# Substitutions in a nanobody against a Trichomonas vaginalis NlpC/P60 peptidase

The target is a clan CA, family C40 cysteine peptidase of the NlpC/P60 superfamily from Trichomonas vaginalis.

Target sequence, possibly a single domain: MFTILFSVAECGRHRHRNVEEKPVANTRGDDIWNVACSRLGCPYVWGATGPNQFDCSGLTQWAHRQVGINIPRVTYDQVRGGFETNGMRGDICCFYEPCSHVGICDGVGNYIHAPHSGDVVRISNYWVNVKQFRRYW

Starting nanobody, numbered sequentially like the target: QVQLQESGGGLVQPGGSLRLSCAASGSPISLYFVGWYRQPPGKQREWVATILINGRTYYADSVKGRFAISRDNAKNTVYLQMNDLKPEDTAVYYCNAFLGVDDSWGQGTQVTVSS

Structure prediction before any mutation:
Amino acid sequence: MFTILFSVAECGRHRHRNVEEKPVANTRGDDIWNVACSRLGCPYVWGATGPNQFDCSGLTQWAHRQVGINIPRVTYDQVRGGFETNGMRGDICCFYEPCSHVGICDGVGNYIHAPHSGDVVRISNYWVNVKQFRRYW
Amino acid sequence: QVQLQESGGGLVQPGGSLRLSCAASGSPISLYFVGWYRQPPGKQREWVATILINGRTYYADSVKGRFAISRDNAKNTVYLQMNDLKPEDTAVYYCNAFLGVDDSWGQGTQVTVSS
Repeated sequence: MFTILFSVAECGRHRHRNVEEKPVANTRGDDIWNVACSRLGCPYVWGATGPNQFDCSGLTQWAHRQVGINIPRVTYDQVRGGFETNGMRGDICCFYEPCSHVGICDGVGNYIHAPHSGDVVRISNYWVNVKQFRRYW
Repeated sequence: QVQLQESGGGLVQPGGSLRLSCAASGSPISLYFVGWYRQPPGKQREWVATILINGRTYYADSVKGRFAISRDNAKNTVYLQMNDLKPEDTAVYYCNAFLGVDDSWGQGTQVTVSS
């Protein structure tokens, strides 16, 4: 019940920015971000694609599917589809050369991802480490 | 903890319609993302439609234009209206309410589209 309130359309970081005002416009990217945040705390499992266990590209794929978008299963193919952007909320952020890790960015320096075995879906800061952003929406 | 119960499945001829219900208890359904999924005979469960907390809806390509998901907060129920049904729509249909680590499924309701 507490978790429900925390992830109702808005992950915690934007609460400080929205001083008593509701968000004005929601894009499909906003929906992708919010759906991905509904998975916070789910365990990382290599090869998993949801709904309750994920690897990194499984999380991005699952989140896009919930809004009617099919994207490739693996990071290398995900980075080759869609189109390159400067990173809006709901874009895929890609790490390393070649791209071996992905998450969904919030457009202001954070991303949600399934990091590695022994960890859970969580929010991390990407600030200077992202190699490119991809949009499928 | 939200509990879900599907109803409204049955046998229908091709081209027919059914409305599935996902009745929630224990918590307001409006607090959750809600999805409909289906498991065709001998296949893995596949996504059908989602209604987001903000009310926006999304559909799998195979059902766009034929199926409509909706929510009635006063009845604490999510619906799946299925029109122009085809034999390939035959499946057990499940609803799922999800937010954070909470993930509730109904028991499923059988839909059979057959001549």

All structures and binding effects here are computed rather than measured.

## Trial 1

The binder receives L31F, R56S and F98P. L31 has no steady contact. In CDR2, R56 meets target N26 and salt-bridges target D31; in CDR3, F98 packs against target S38, R39 and W62.

Predicted binding is greatly reduced, and no reliable pose emerges. Losing a charge pair and an aromatic surface together is a plausible cause.

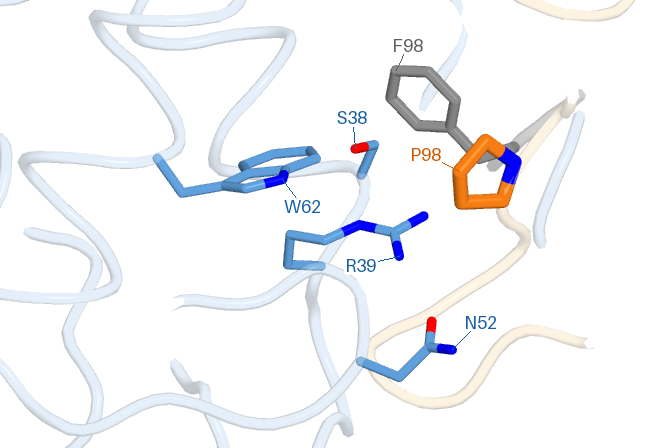
F98P overlaid on the earlier pose near target S38, R39 and W62, with the old side chain gray, the new one orange and the target blue. In every panel, a dashed line is a polar contact in that particular model; some don't hold up in repeat predictions, and the text doesn't count them.

## Trial 2

I53L, R56P and Y58D alter the binder's CDR2. I53 rests on target V8, R56 pairs with target D31, and Y58 hydrogen-bonds to D31 while lying against target R28 and V67.

These changes are expected to hurt badly, leaving the placement uncertain. Target D31 loses its positive partner and may be repelled by the new aspartate.

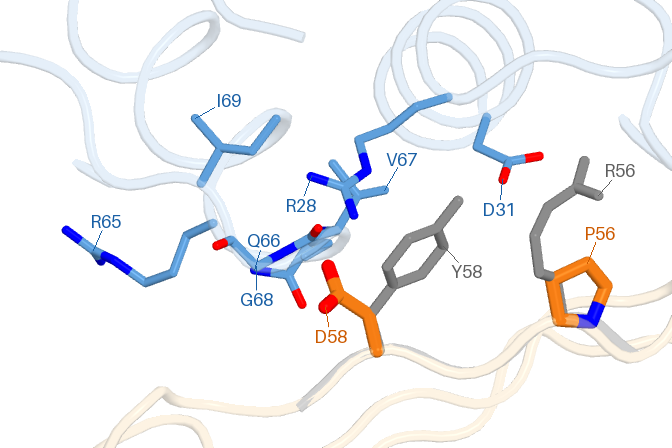
Y58D and R56P overlaid on the earlier pose near target R28, D31 and V67.

## Trial 3

Y32T changes a CDR1 residue without steady contacts. L99R and V101P change CDR3 residues that touch target I4 and G41, respectively.

Predicted binding is improved, and this variant becomes the current lead. Binder T32 stays off the interface, R99 meets target V8, and the P101 backbone hydrogen-bonds to target N52, while G100 loses its bond to target S38. Proline may stiffen the loop usefully, though its effect is not isolated.

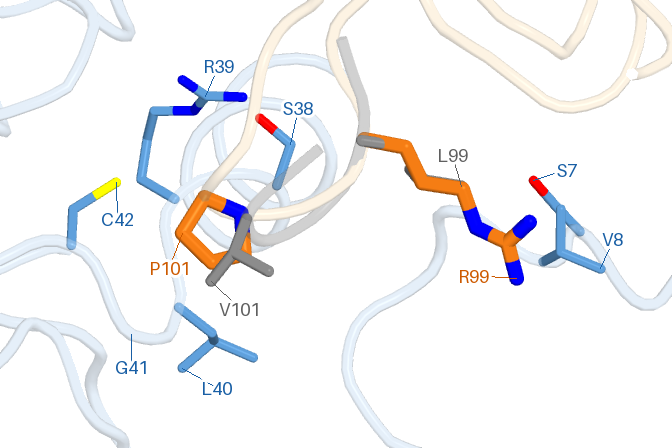
L99R and V101P near target V8, S38 and G41.

## Trial 4

F98E, R99N and G100Q rewrite the middle of CDR3. F98 packs against target R39 and W62, R99 touches target V8, and the G100 backbone bonds to R39.

Predicted binding falls sharply, with no dependable pose. Although glutamate could pair with target R39, it is probably a poor replacement for a ring beside W62.

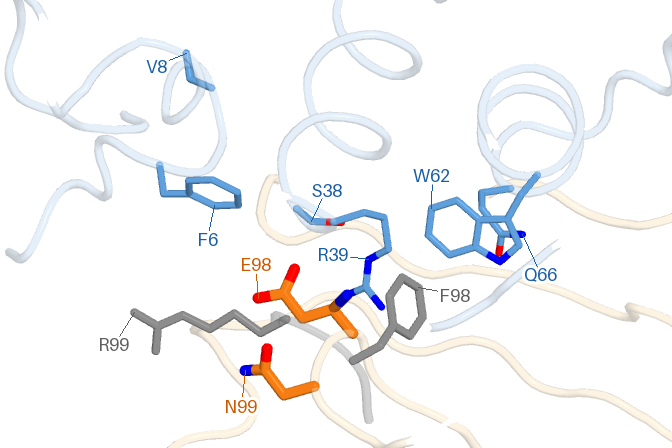
F98E and R99N near target V8, R39 and W62.

## Trial 5

The substitutions are I53P, R99L and P101I. Binder I53 grazes target A9, R99 lies against target V8, and P101 bonds through its backbone to target N52.

Predicted binding is reduced. Binder P53 and L99 only brush target V8 and R39, while I101 packs on target G41 without the N52 bond. Undoing much of trial 3's loop change may account for the decline.

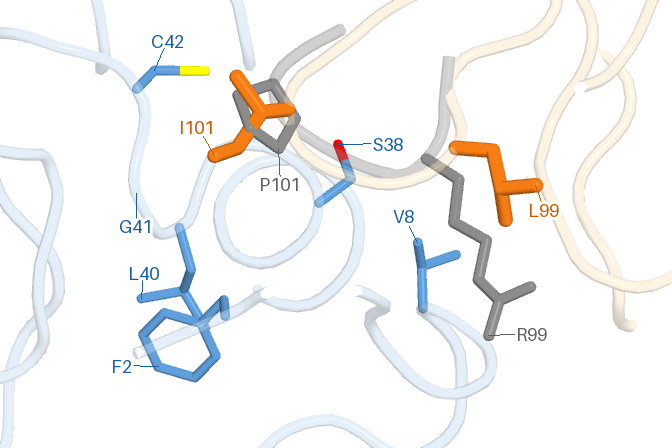
P101I and R99L near target V8, S38 and G41.

## Trial 6

Y58F, Y59I and F98S replace aromatic binder residues. Y58 bonds to target D31, Y59 skims target G68, and F98 covers target R39 and W62.

A large loss of binding is predicted, and the pose is unresolved. Phenylalanine lacks the hydroxyl for D31, and serine is probably too small to reach W62.

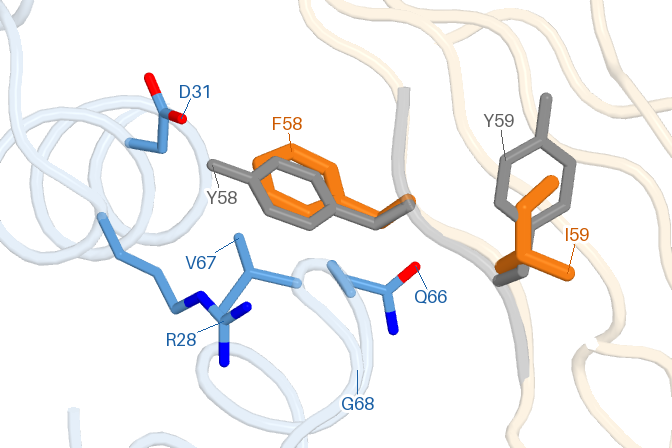
Y58F and Y59I overlaid on the earlier pose near target D31, V67 and G68.

## Trial 7

The binder takes I53N, R56S and P101L. I53 lightly touches target A9, R56 engages target N26 and D31, and P101 bonds to target N52.

The set is expected to hurt considerably, and no trustworthy complex forms. As in trial 1, serine cannot supply the salt bridge, a likely contributor.

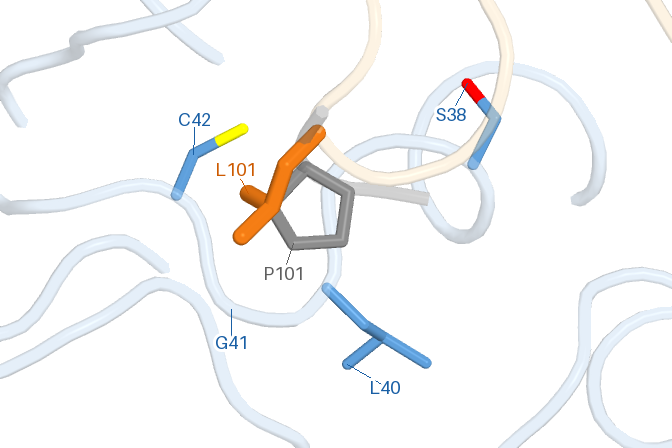
P101L near target S38, L40, G41 and C42.

## Trial 8

L52Y and F98W enlarge binder side chains that face target D31 and target R39/W62, respectively. R56S shortens the partner of target N26 and D31.

Predicted binding is far weaker, without a credible pose. The larger rings may crowd the interface, but the missing arginine could suffice.

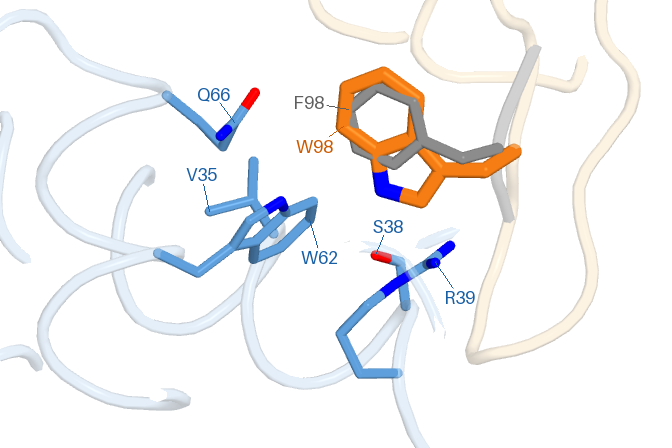
F98W overlaid on the earlier pose near target R39, W62 and Q66.

## Trial 9

This trial combines L31S, L52M and D103T. Binder L31 has no steady partner, L52 touches target D31, and D103 salt-bridges target R39 and hydrogen-bonds to target N52.

Predicted binding is greatly improved, making this the current lead. Binder S31 grazes target S7, M52 extends its packing to target V35, and T103 bonds to N52 through its backbone. Binder F98 gains a backbone bond to R39 and contact with target P51, and W47 reaches target V67.

Better packing appears to outweigh the lost salt bridge and the lost bonds from binder N54 to target D31 and binder P101 to target N52. No substitution can be credited alone.

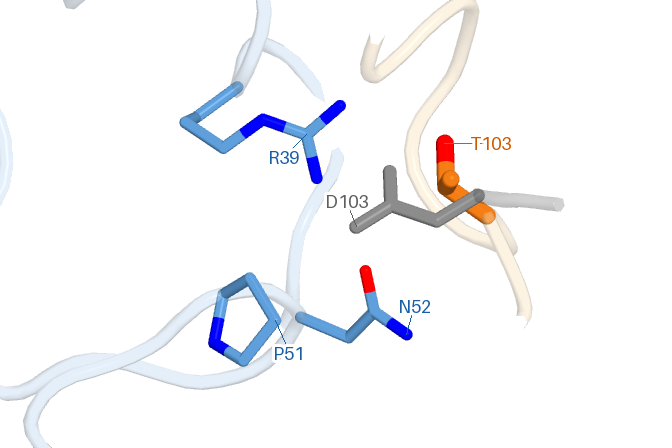
D103T near target R39, P51 and N52.

## Trial 10

R99G, G100K and D102G fall in CDR3. R99 and D102 brush target R39 and N52, respectively, and the G100 backbone bonds to R39.

Predicted binding is much reduced. Binder K100 keeps that bond and G102 gains one to N52, but P101 loses its packing on target G41. The contacts explain little; the new glycines may loosen the loop.

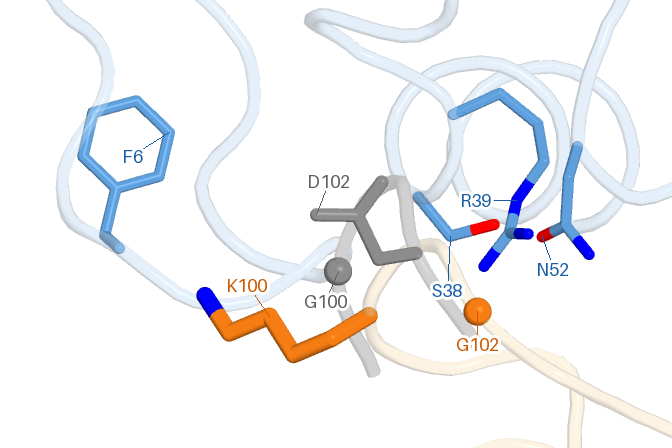
G100K and D102G near target S38, R39 and N52.

## Trial 11

The binder receives F33N, Y58L and R99Y. In CDR1, F33 lies on target V35 and S38. Y58 spans target R28, D31 and V67, while R99 skims target R39.

These substitutions are expected to hurt greatly, and the binder finds no clear placement. Removing the rings at 33 and 58 probably strips away packing against the target's helices.

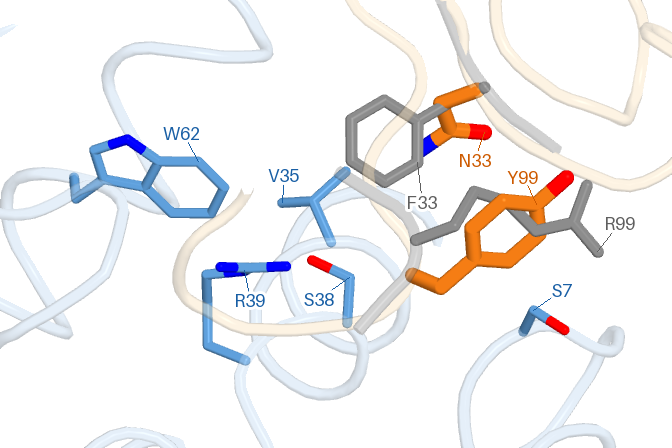
F33N and R99Y overlaid on the earlier pose near target V35, S38 and R39.

## Trial 12

Y58T, F98L and P101L are tested together. Y58 contacts target R28, D31 and V67; F98 contacts target R39, P51 and W62; and P101 sits on target G41 and C42.

Predicted binding drops steeply, with no convincing pose. Threonine retains a hydroxyl but likely cannot reach D31, and leucine offers less surface than phenylalanine.

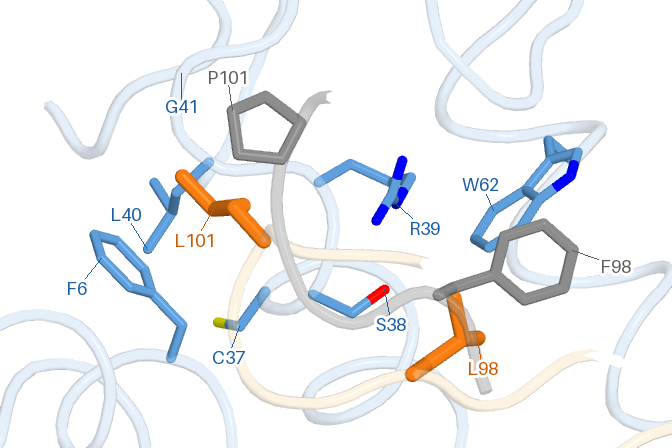
P101L and F98L overlaid on the earlier pose near target R39, G41 and W62.

## Trial 13

The binder takes R56H, G100Y and T103Y. R56 bonds to target N26 and T27 and salt-bridges D31. The G100 and T103 backbones bond to target R39 and N52, respectively.

Predicted binding is greatly reduced. Binder H56 hydrogen-bonds to D31 but loses the salt bridge and the bonds to N26 and T27. Y100 packs on target S38, L40 and G41, and Y103 on target P51 and N52, while F98 loses P51 and its bond to R39. The added surface apparently cannot replace the lost polar interactions.

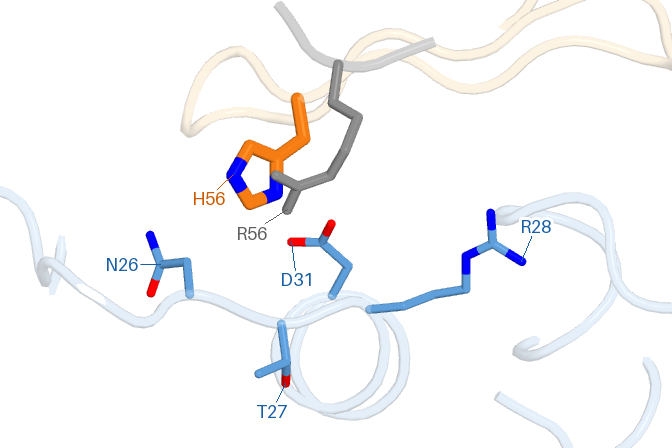
R56H near target N26, T27 and D31.

## Trial 14

Y58F removes a binder hydroxyl near target D31, and F98Y adds one near target R39, P51 and W62. G100K replaces the glycine bonded to R39.

The expected effect is a large loss, with the pose undetermined. Even conservative ring swaps may be costly, although lysine confounds that reading.

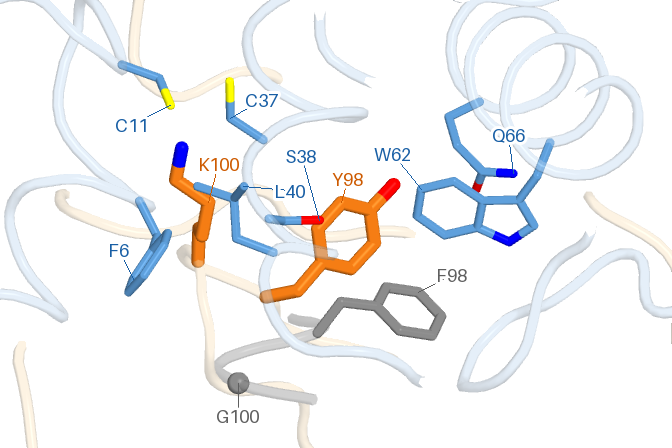
F98Y and G100K overlaid on the earlier pose near target S38, L40 and W62.

## Trial 15

The substitutions are N54T, R56D and G100T. Binder N54 bonds to target N26, R56 to target N26, T27 and D31, and G100 to target R39.

Predicted binding is severely reduced, and no reliable pose is found. Reversing the charge beside target D31 probably turns attraction into repulsion.

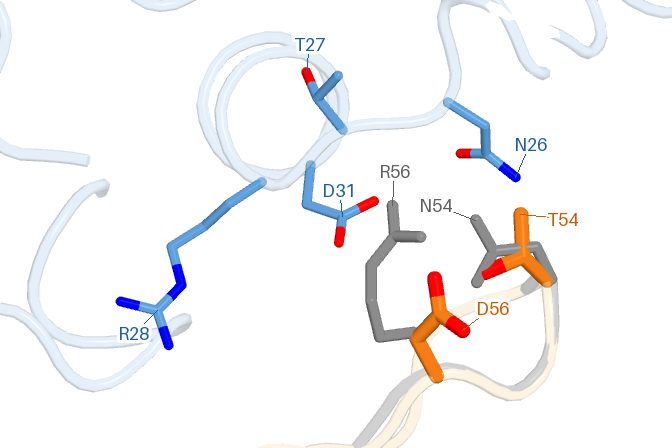
R56D and N54T overlaid on the earlier pose near target N26, T27 and D31.

## Trial 16

P28I and S30R change CDR1 residues with no steady contacts. N54Q lengthens the CDR2 side chain bonded to target N26.

The combination is expected to help and becomes the current lead. Binder I28 and R30 remain off the interface, and Q54 gives up the bond, merely grazing target A25. These contacts do not explain the gain.

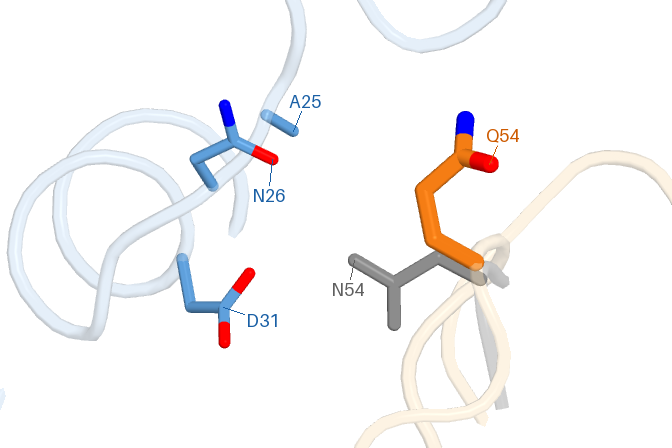
N54Q near target A25, N26 and D31.

## Trial 17

F98M, R99Y and G100K alter CDR3. F98 packs against target R39, P51 and W62, R99 brushes R39, and the G100 backbone bonds to it.

Predicted binding is reduced. Those contacts persist, and binder M98 adds a backbone bond to target S38. However, binder W47 loses target V67, and R56 loses its packing on target T27 and its bond to the N26 backbone. The binder may sit slightly differently as a result of the loop changes.

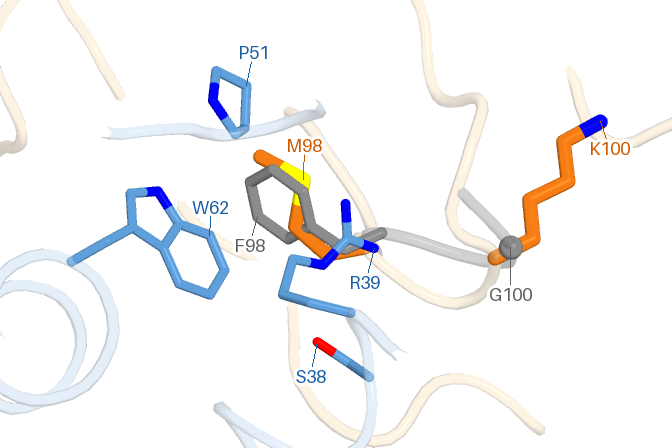
F98M and G100K near target S38, R39, P51 and W62.

## The final design and what the target favors

The best design is the lead from trial 16. It carries P28I, S30R, L31S, Y32T, L52M, N54Q, L99R, V101P and D103T, and has a confidently modelled interface and far better predicted binding than the start.

Final sequence: QVQLQESGGGLVQPGGSLRLSCAASGSIIRSTFVGWYRQPPGKQREWVATIMIQGRTYYADSVKGRFAISRDNAKNTVYLQMNDLKPEDTAVYYCNAFRGPDTSWGQGTQVTVSS

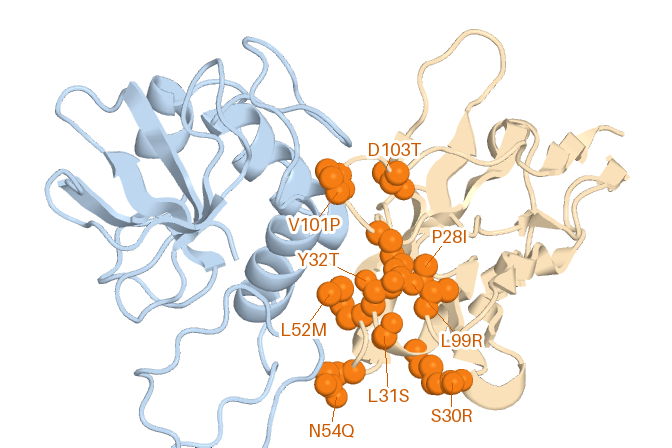
The final complex, with the target pale blue, the binder pale orange and the substituted side chains as orange spheres.

The predictions favor keeping binder R56 and Y58 around target D31. Arginine supplies positive charge and reaches the backbone of target A25, N26 and T27, while tyrosine adds a hydrogen bond and packs against target R28 and V67. Binder F33 and M52 give hydrophobic cover to target V35. Binder Y37, W47 and T50, never varied, hold the region around target Q66.

In CDR3, the predictions favor phenylalanine at 98 against target R39, P51 and W62, glycine at 100 bonding to R39, proline at 101 on target G41 and C42, and threonine at 103 bonding to target N52. The original salt bridge from binder D103 appears dispensable.

Every variant that replaced binder F33, R56, Y58, F98 or G100 has weaker predicted binding, although each carried other substitutions too. The predictions argue most against acidic residues near target D31, small or polar residues in place of the contacting rings, and added bulk at binder position 100.